The target is riboflavin synthase from a Marinimicrobia bacterium, an enzyme that catalyses the last step of vitamin B2 synthesis. The binding site spans helix, strand and loop residues, with both nonpolar and charged side chains.

Target sequence: MFTGIVQGIGKIDSVKKCDKSIKLAVTAGSFLDGTSVGDSISINGVCLTVTSVDNKIFNADVVLETINKTNLKYLSVGDNVNLEKAMSASSRFDGHIVQGHIEGTGLVVKIIKEEENFIVKIKISDDLLKYCIHKGSIAINGVSLTIARIEENIIDIWIIPHTLSHTTFGLISTNDIVNIETDIIAKYVEKMLIKQK

The binder is a nanobody, numbered sequentially along its chain. Its starting sequence is: QVQLQESGGGLVQAGGSLRLSCAASGITIGDNKMAWYRQTPGKQRERIAIIYEFGRTDYVDSVKGRFTISRDDAKNTMYLQMNSLIPEDTAVYYCNLRLYEGGEQQYFWGRGTQVTVSS

Here is the predicted structure of the unmutated complex.
């Protein structure tokens, strides 16, 4: 379980494409303090299990289902990724509930630079849009964000300077593919309403 | 069709400089992400420099402060200025353009240019 508050920016050290998997090595430095094999780390919002770790680099495997649903298939050596450790019992809940279960991807169709802020316009599928509401929470590349506007299949996200400097949103570009996880609360509400009918 | 052509590689002494160029044809490079990769035998291609929309750049630590990526949209060309070269910089250097097309990220590569740094 995660919060969508990014704790570090990692850099892809290696990518090994296998028949039905990808093996990632990620340089993460002091972010890895206290990390053990078997721990969960979110990479761009994807919950992955640490298969090995040393002082500065950790490894994780990405299975085919996750490759197909996420932007992890596009990673290459040198790419930056958002990192978050799974919540501990003493963790603060500063964002929203994020499982690290990416439901699909969105396309960045436009970026508007407003002084020190970005407005990022993201096209998403109808399947995901139904769980989006104005001023609702959404996780994009593992970052907990607020939906500022919805128009047809496009959501607007306002990105403040803190988020630009502490996440890969500082490097966001038009035509980027981003990982999407909608707010799980909306899915539980939908399931409960279906049962009442 | 999209083609990328690198130039400016060659043999240079340690401490010297080279400027690599990547000319694009069949597309306007515009705001698309473009990068320089390099590859030594037996290793994966490593992205060493990237230029993003709005002129933002990033570098790997091994070249930071020595290499500068830039882009001239009017000439449809990307550059890599390589200063203070060391023998470890010897590699084939590739130009890369990333586009979203046909529902997927598409990677376009140049043919590569050899840079050899002698001690």
């Amino acid at each position: 379980m995660f919060t969508g508050i990014v704790q570090g920016i990692g850099k892809i050290d290696s990518v090994k494409k296998c028949d039905k998997s990808i093996k990632l090595a990620v340089t993460a430095g002091s972010f890895l303090d206290g990390t053990s094999v078997g721990d969960s780390i979110s990479i761009n919002g994807v919950c992955l299990t640490v298969t090995s770790v040393d002082n500065k680099i950790f490894n994780a495997d990405v299975v085919l289902e996750t490759i197909n649903k996420t932007n992890l298939k596009y990673l290459s050596v040198g790419d930056n990724v958002n990192l978050e450790k799974a919540m501990s019992a003493s963790s603060r809940f500063d964002g929203h509930i994020v499982q690290g279960h990416i439901e699909g991807t969105g396309l960045v169709v436009k970026i508007i630079k407003e002084e020190e802020n970005f407005i990022v316009k993201i096209k998403i599928s109808d399947d995901l849009l139904k769980y989006c509401i104005h001023k609702g929470s959404i996780a994009i590349n593992g970052v907990s964000l607020t939906i500022a506007r919805i128009e047809e299949n496009i959501i607007d996200i306002w990105i403040i300077p803190h988020t630009l400097s502490h996440t890969t949103f500082g490097l966001i570009s038009t035509n980027d593919i981003v990982n999407i996880e909608t707010d799980i609360i909306a899915k539980y509400v939908e399931k409960m309403l279906i049962k009442q009918k | 069709q999209v083609q990328l052509q690198e130039s400016g590689g060659g043999l240079v002494q340690a401490g010297g400089s080279l400027r690599l160029s990547c000319a694009a044809s069949g597309i306007t490079i515009g705001d698309n992400k473009m990068a320089w990769y390099r590859q030594t035998p037996g290793k994966q291609r490593e992205r060493i420099a990237i230029i993003y929309e709005f002129g933002r750049t990033d570098y790997v630590d091994s070249v930071k402060g020595r290499f500068t990526i830039s882009r001239d949209d009017a000439k449809n060309t990307m550059y890599l200025q390589m200063n203070s070269l060391i023998p470890e910089d010897t590699a084939v250097y590739y130009c890369n353009l990333r586009l979203y097309e046909g529902g997927e990220q598409q990677y376009f590569w140049g043919r590569g240019t050899q840079v050899t740094v002698s001690s």

Every structure and binding outcome here is computed, not measured. Each mutant is built from and compared with the template, the best design so far, and all mutations are in the binder.

## Mutant 1

Problem: Does R98→Y, in CDR3, reduce predicted affinity?

Solution: Yes, predicted affinity falls. R98 forms a salt bridge with target D79 and a hydrogen bond with target S76, whereas tyrosine makes no lasting contact. This acidic spot probably calls for a positive charge.

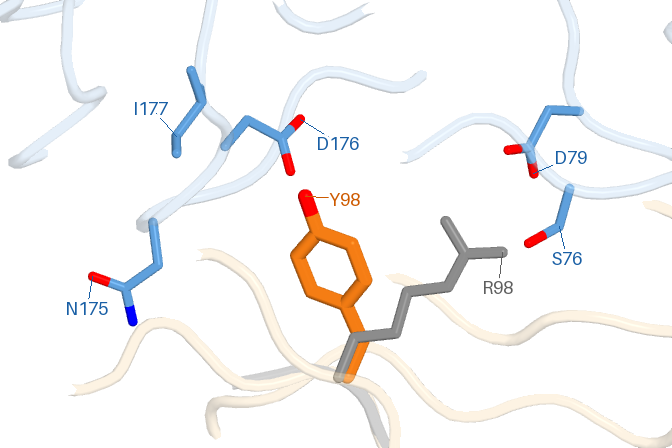
R98→Y near target S76 and D79, with the old side chain gray, the new one orange and target residues blue. Only one of the repeated predictions is pictured each time, with dashes for its possible hydrogen bonds; the description keeps to bonds found in a majority of the models.

## Mutant 2

Problem: Keep, cut or indifferent: Y52→L + R56→L, both in CDR2?

Solution: Cut; modelled binding worsens greatly. L52 still rests against target L171. R56, however, lies against target F118 and L171 and hydrogen-bonds to the backbone of G170 and I172, while L56 only grazes G170. Binder D58 also loses its salt bridge with target K11. Neither mutation can be blamed alone.

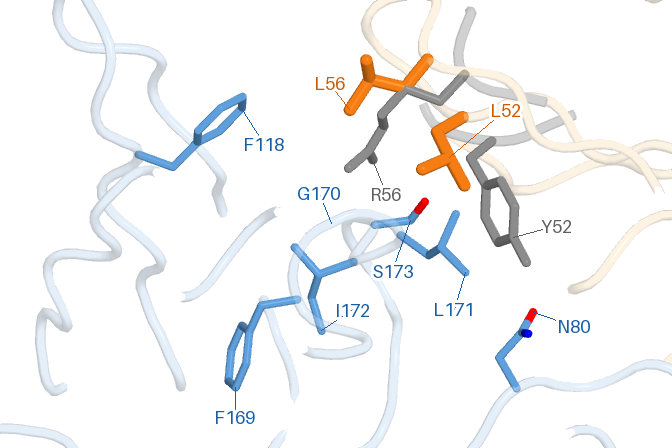
Y52→L + R56→L near target F118, G170, L171 and I172.

## Mutant 3

Problem: Which is predicted to bind more strongly, the template or Y100→S in CDR3?

Solution: The template. Y100 packs against target L107, N175 and I177. Serine gains a hydrogen bond to the N175 backbone but loses L107, and binder Q105 loses its contacts with N175 and I177. A small polar group seems a poor cover for this nonpolar patch.

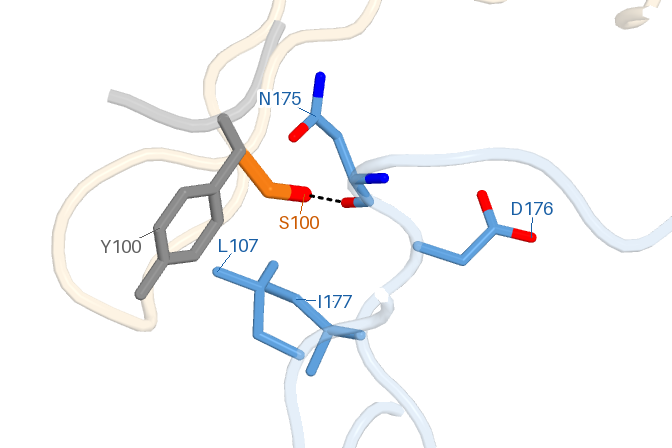
Y100→S near target L107, N175 and I177.

## Mutant 4

Problem: Is D58→E, in CDR2, better, worse or a tie?

Solution: Better, by prediction, and it becomes the template. Both acids form a salt bridge with target K11 and a hydrogen bond with target N80, while binder Q44 loses its bond to the target V15 backbone. The contacts do not explain the gain, though glutamate's extra reach may ease the geometry.

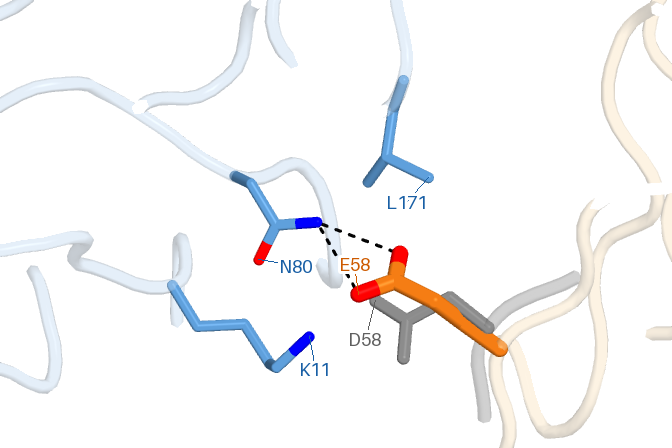
D58→E near target K11 and N80.

## Mutant 5

Problem: Does Y52→R + F54→V, in CDR2, lower predicted affinity?

Solution: Yes, predicted affinity drops sharply. R52 keeps touching target L171 and adds hydrogen bonds to its backbone and to target S173. But valine loses the packing of F54 against target I111 and F118, and binder E58 loses both partners. The new bonds apparently cannot offset these losses, though the two mutations' effects cannot be separated.

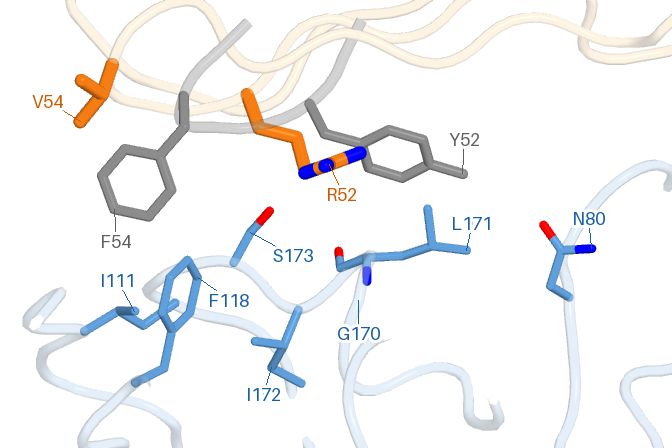
Y52→R + F54→V near target I111, F118, L171 and S173.

## Mutant 6

Problem: What is your call on Q105→W in CDR3: keep, cut or indifferent?

Solution: Cut; computed binding weakens. Glutamine packs against target Y74 and I177 and hydrogen-bonds to the N175 backbone. Tryptophan merely touches N175, suggesting that a slim, flexible polar chain fits better than a bulky ring.

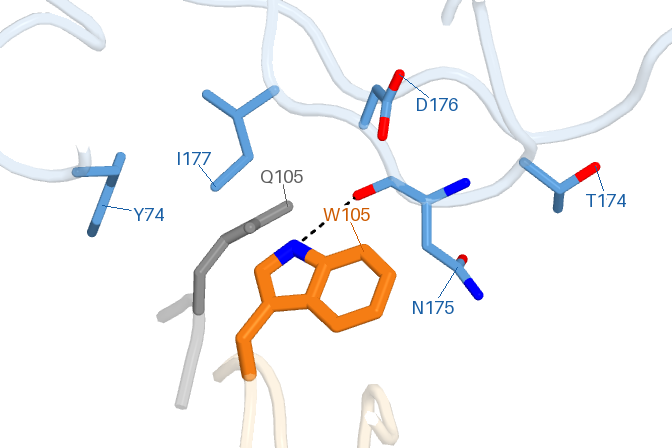
Q105→W near target Y74, N175 and I177.

## Mutant 7

Problem: Rank D31→G + Y100→F, in CDR1 and CDR3, against the template.

Solution: The mutant is predicted to bind more strongly and becomes the template. D31 has no stable contact, whereas G31 makes a backbone-to-backbone hydrogen bond with target T174. F100 stays against target L107 and I177 but leaves N175, and binder R56 loses its bond to target G170. The gain could come from glycine's flexibility, the less polar ring, or both.

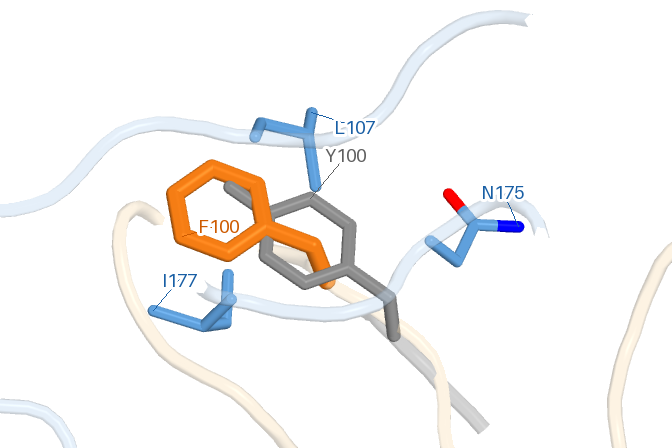
Y100→F near target L107, N175 and I177.

## Mutant 8

Problem: Tag F54→E + R56→E, in CDR2, as better, worse or a tie.

Solution: Far worse in the prediction, which cannot place the binder reliably. In the template, F54 lies against target I111, K113 and F118, and R56 against target L171. Two acids probably suit this largely nonpolar surface badly.

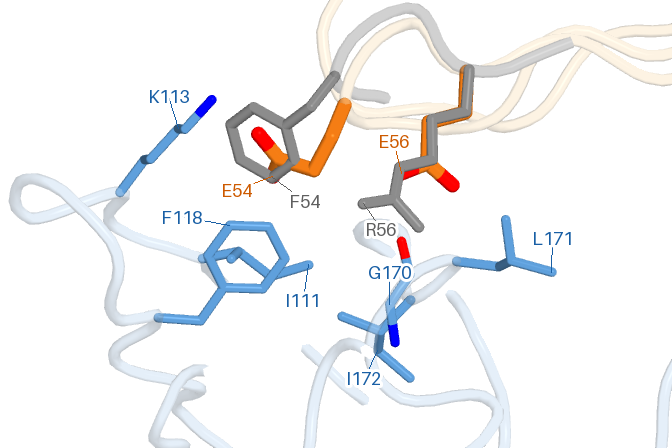
F54→E + R56→E, laid onto the template's pose, near target I111, K113, F118 and L171.

## Mutant 9

Problem: Does Y52→L on its own reduce predicted affinity?

Solution: Yes, the predicted loss is large. Leucine touches target L171 just as tyrosine does, but its CDR2 neighbours suffer: E53 loses a backbone bond to target S173, R56 leaves L171, and E58 loses target N80. Despite a few new contacts elsewhere, the ring seems necessary to support the loop.

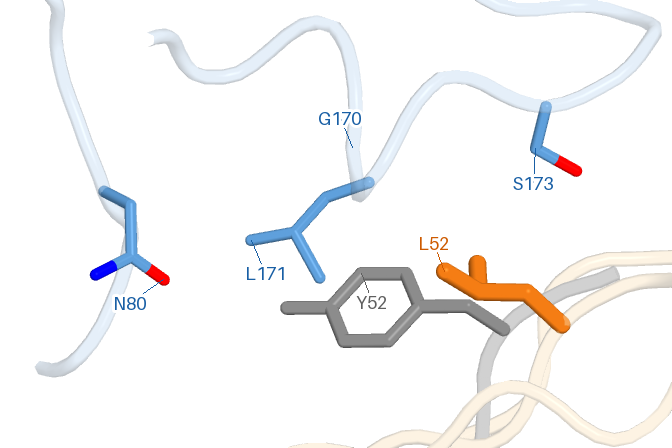
Y52→L near target N80, L171 and S173.

## Mutant 10

Problem: Keep, cut or indifferent: K33→R in CDR1?

Solution: Cut; predicted binding is much worse, and no dependable binding mode emerges. K33 forms a salt bridge with target D176. Arginine retains the charge, so its larger, flat tip may be the obstacle, but that remains a guess.

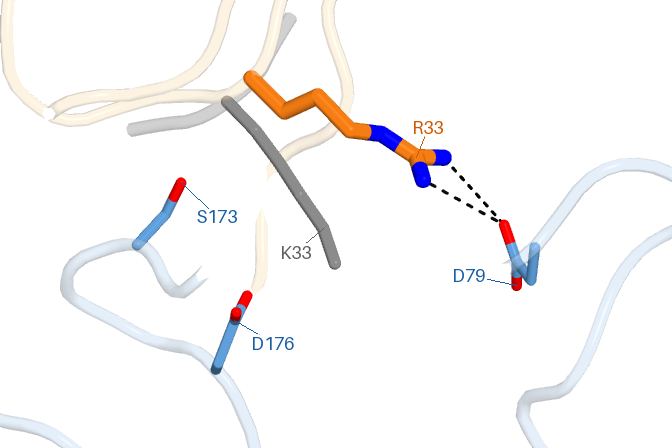
K33→R near target S173 and D176.

## Mutant 11

Problem: Which should bind more strongly, Y52→E + F54→I in CDR2 or the template?

Solution: The template, by a wide predicted margin; the mutant's placement is uncertain. It lacks both the ring on target L171 and the ring on target I111, K113 and F118. Losing Y52 is already costly alone, so this says little about isoleucine at 54.

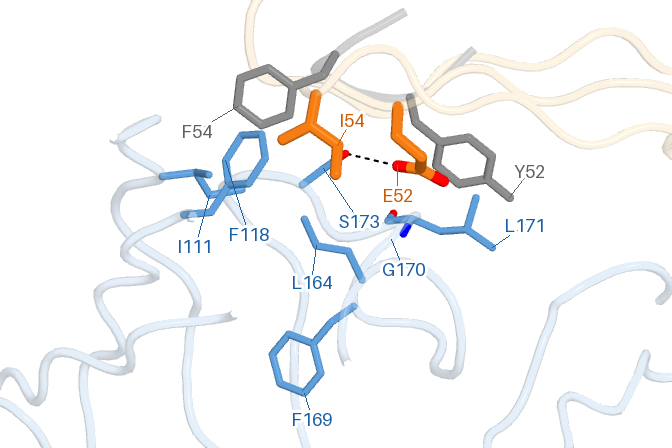
Y52→E + F54→I near target I111, F118 and L171.

## Mutant 12

Problem: Better, worse or a tie: R56→L + F100→Y, in CDR2 and CDR3?

Solution: Much worse, as modelled. Position 56 still touches target L171, position 100 still touches target L107 and I177, and binder Y52 gains a hydrogen bond to target N80, so the contacts offer no explanation. Since earlier templates carry Y100, suspicion falls on R56→L, without proof.

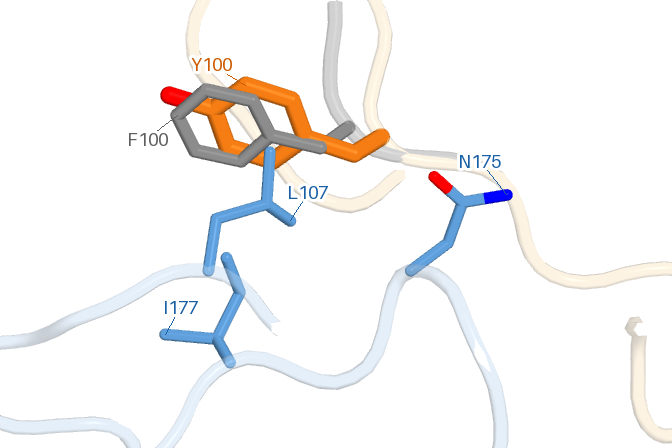
F100→Y near target L107, N175 and I177.

## Mutant 13

Problem: Does G31→S, in CDR1, lower predicted affinity?

Solution: No, the prediction is about level, and the template keeps G31. Serine preserves the backbone bond with target T174 and adds further contact there, while binder E104 gains a hydrogen bond to target Y74. Either small residue seems acceptable, and extra contacts need not help.

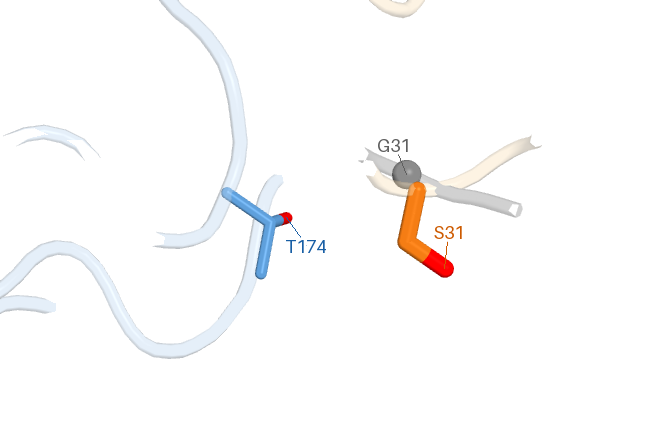
G31→S near target T174.

## Mutant 14

Problem: What is your call on N32→L in CDR1: keep, cut or indifferent?

Solution: Keep; predicted binding improves, making this the template. Leucine trades a hydrogen bond with target N175 for packing against it. Binder R56 regains its bond to the target G170 backbone, and binder F100 gains a backbone bond to N175. Leucine may help the surrounding loops settle.

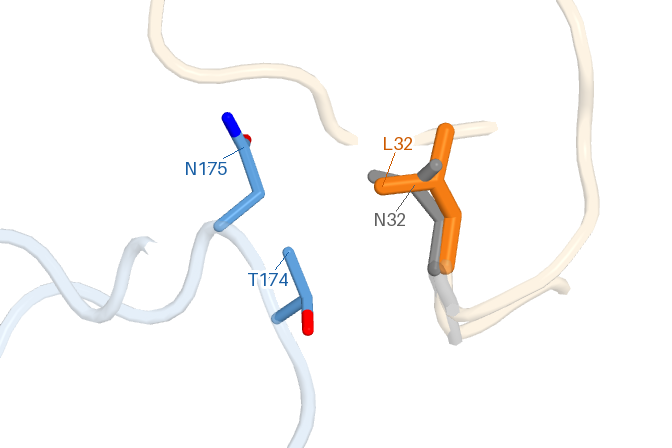
N32→L near target T174 and N175.

## Mutant 15

Problem: Rank R56→F + R98→S, in CDR2 and CDR3, against the template.

Solution: The template is predicted to bind far more strongly. F56 still touches target G170 and L171, but loses F118 and cannot donate arginine's hydrogen bonds to the G170 and I172 backbone. S98 gives up the salt bridge with target D79 and only brushes N175. Binder L32 and Y107 also lose contacts. Both mutations plausibly contribute.

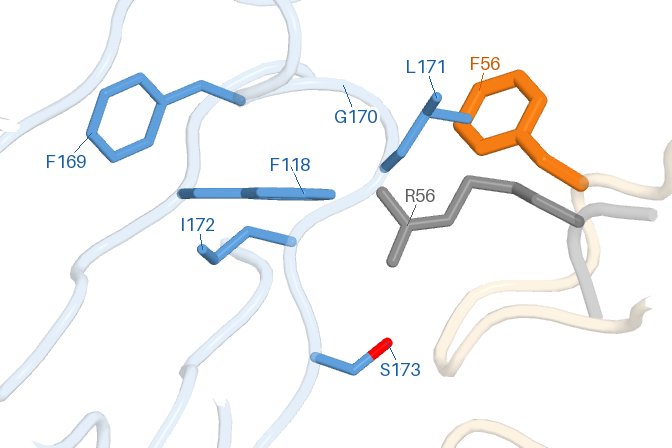
R56→F near target F118, G170, L171 and I172.

## What the target wants

The best design is mutant 14, carrying D31→G + N32→L + D58→E + Y100→F. It is predicted to bind far better than the start, with a confidently modelled interface.

Final sequence: QVQLQESGGGLVQAGGSLRLSCAASGITIGGLKMAWYRQTPGKQRERIAIIYEFGRTEYVDSVKGRFTISRDDAKNTMYLQMNSLIPEDTAVYYCNLRLFEGGEQQYFWGRGTQVTVSS

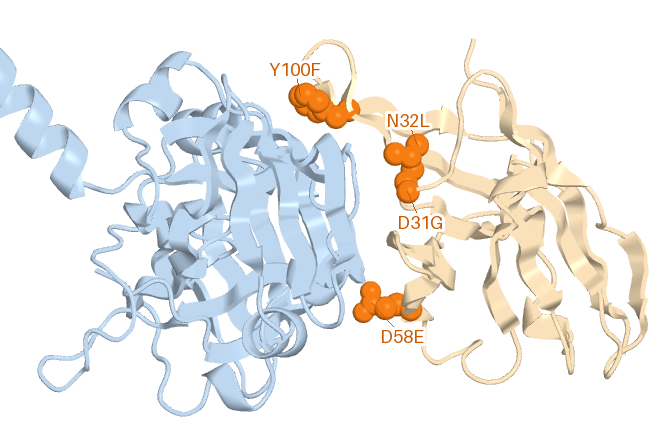
The final complex, with the target pale blue, the binder pale orange and side chains that differ from the start as orange spheres.

The predictions favor aromatic rings on the target's nonpolar patches: Y52 on L171, F54 on I111 and F118, and F100 on L107 and I177. They also favor matched charges: binder K33 with target D176, R98 with D79, and E58 with K11. R56 seems to supply both packing and hydrogen bonds to the target backbone, although it and F54 are only ever changed alongside other positions. Binder R47 and E53, never varied, add contacts with target D79 and T174 respectively.

Elsewhere in the binder, the predictions favor a small residue at 31, leucine at 32 and glutamine at 105. They argue against removing the CDR2 rings or either arginine at 56 and 98, placing acids on the nonpolar patches, shrinking 100 to serine or enlarging 105 to tryptophan. Even the charge-preserving K33→R is best avoided.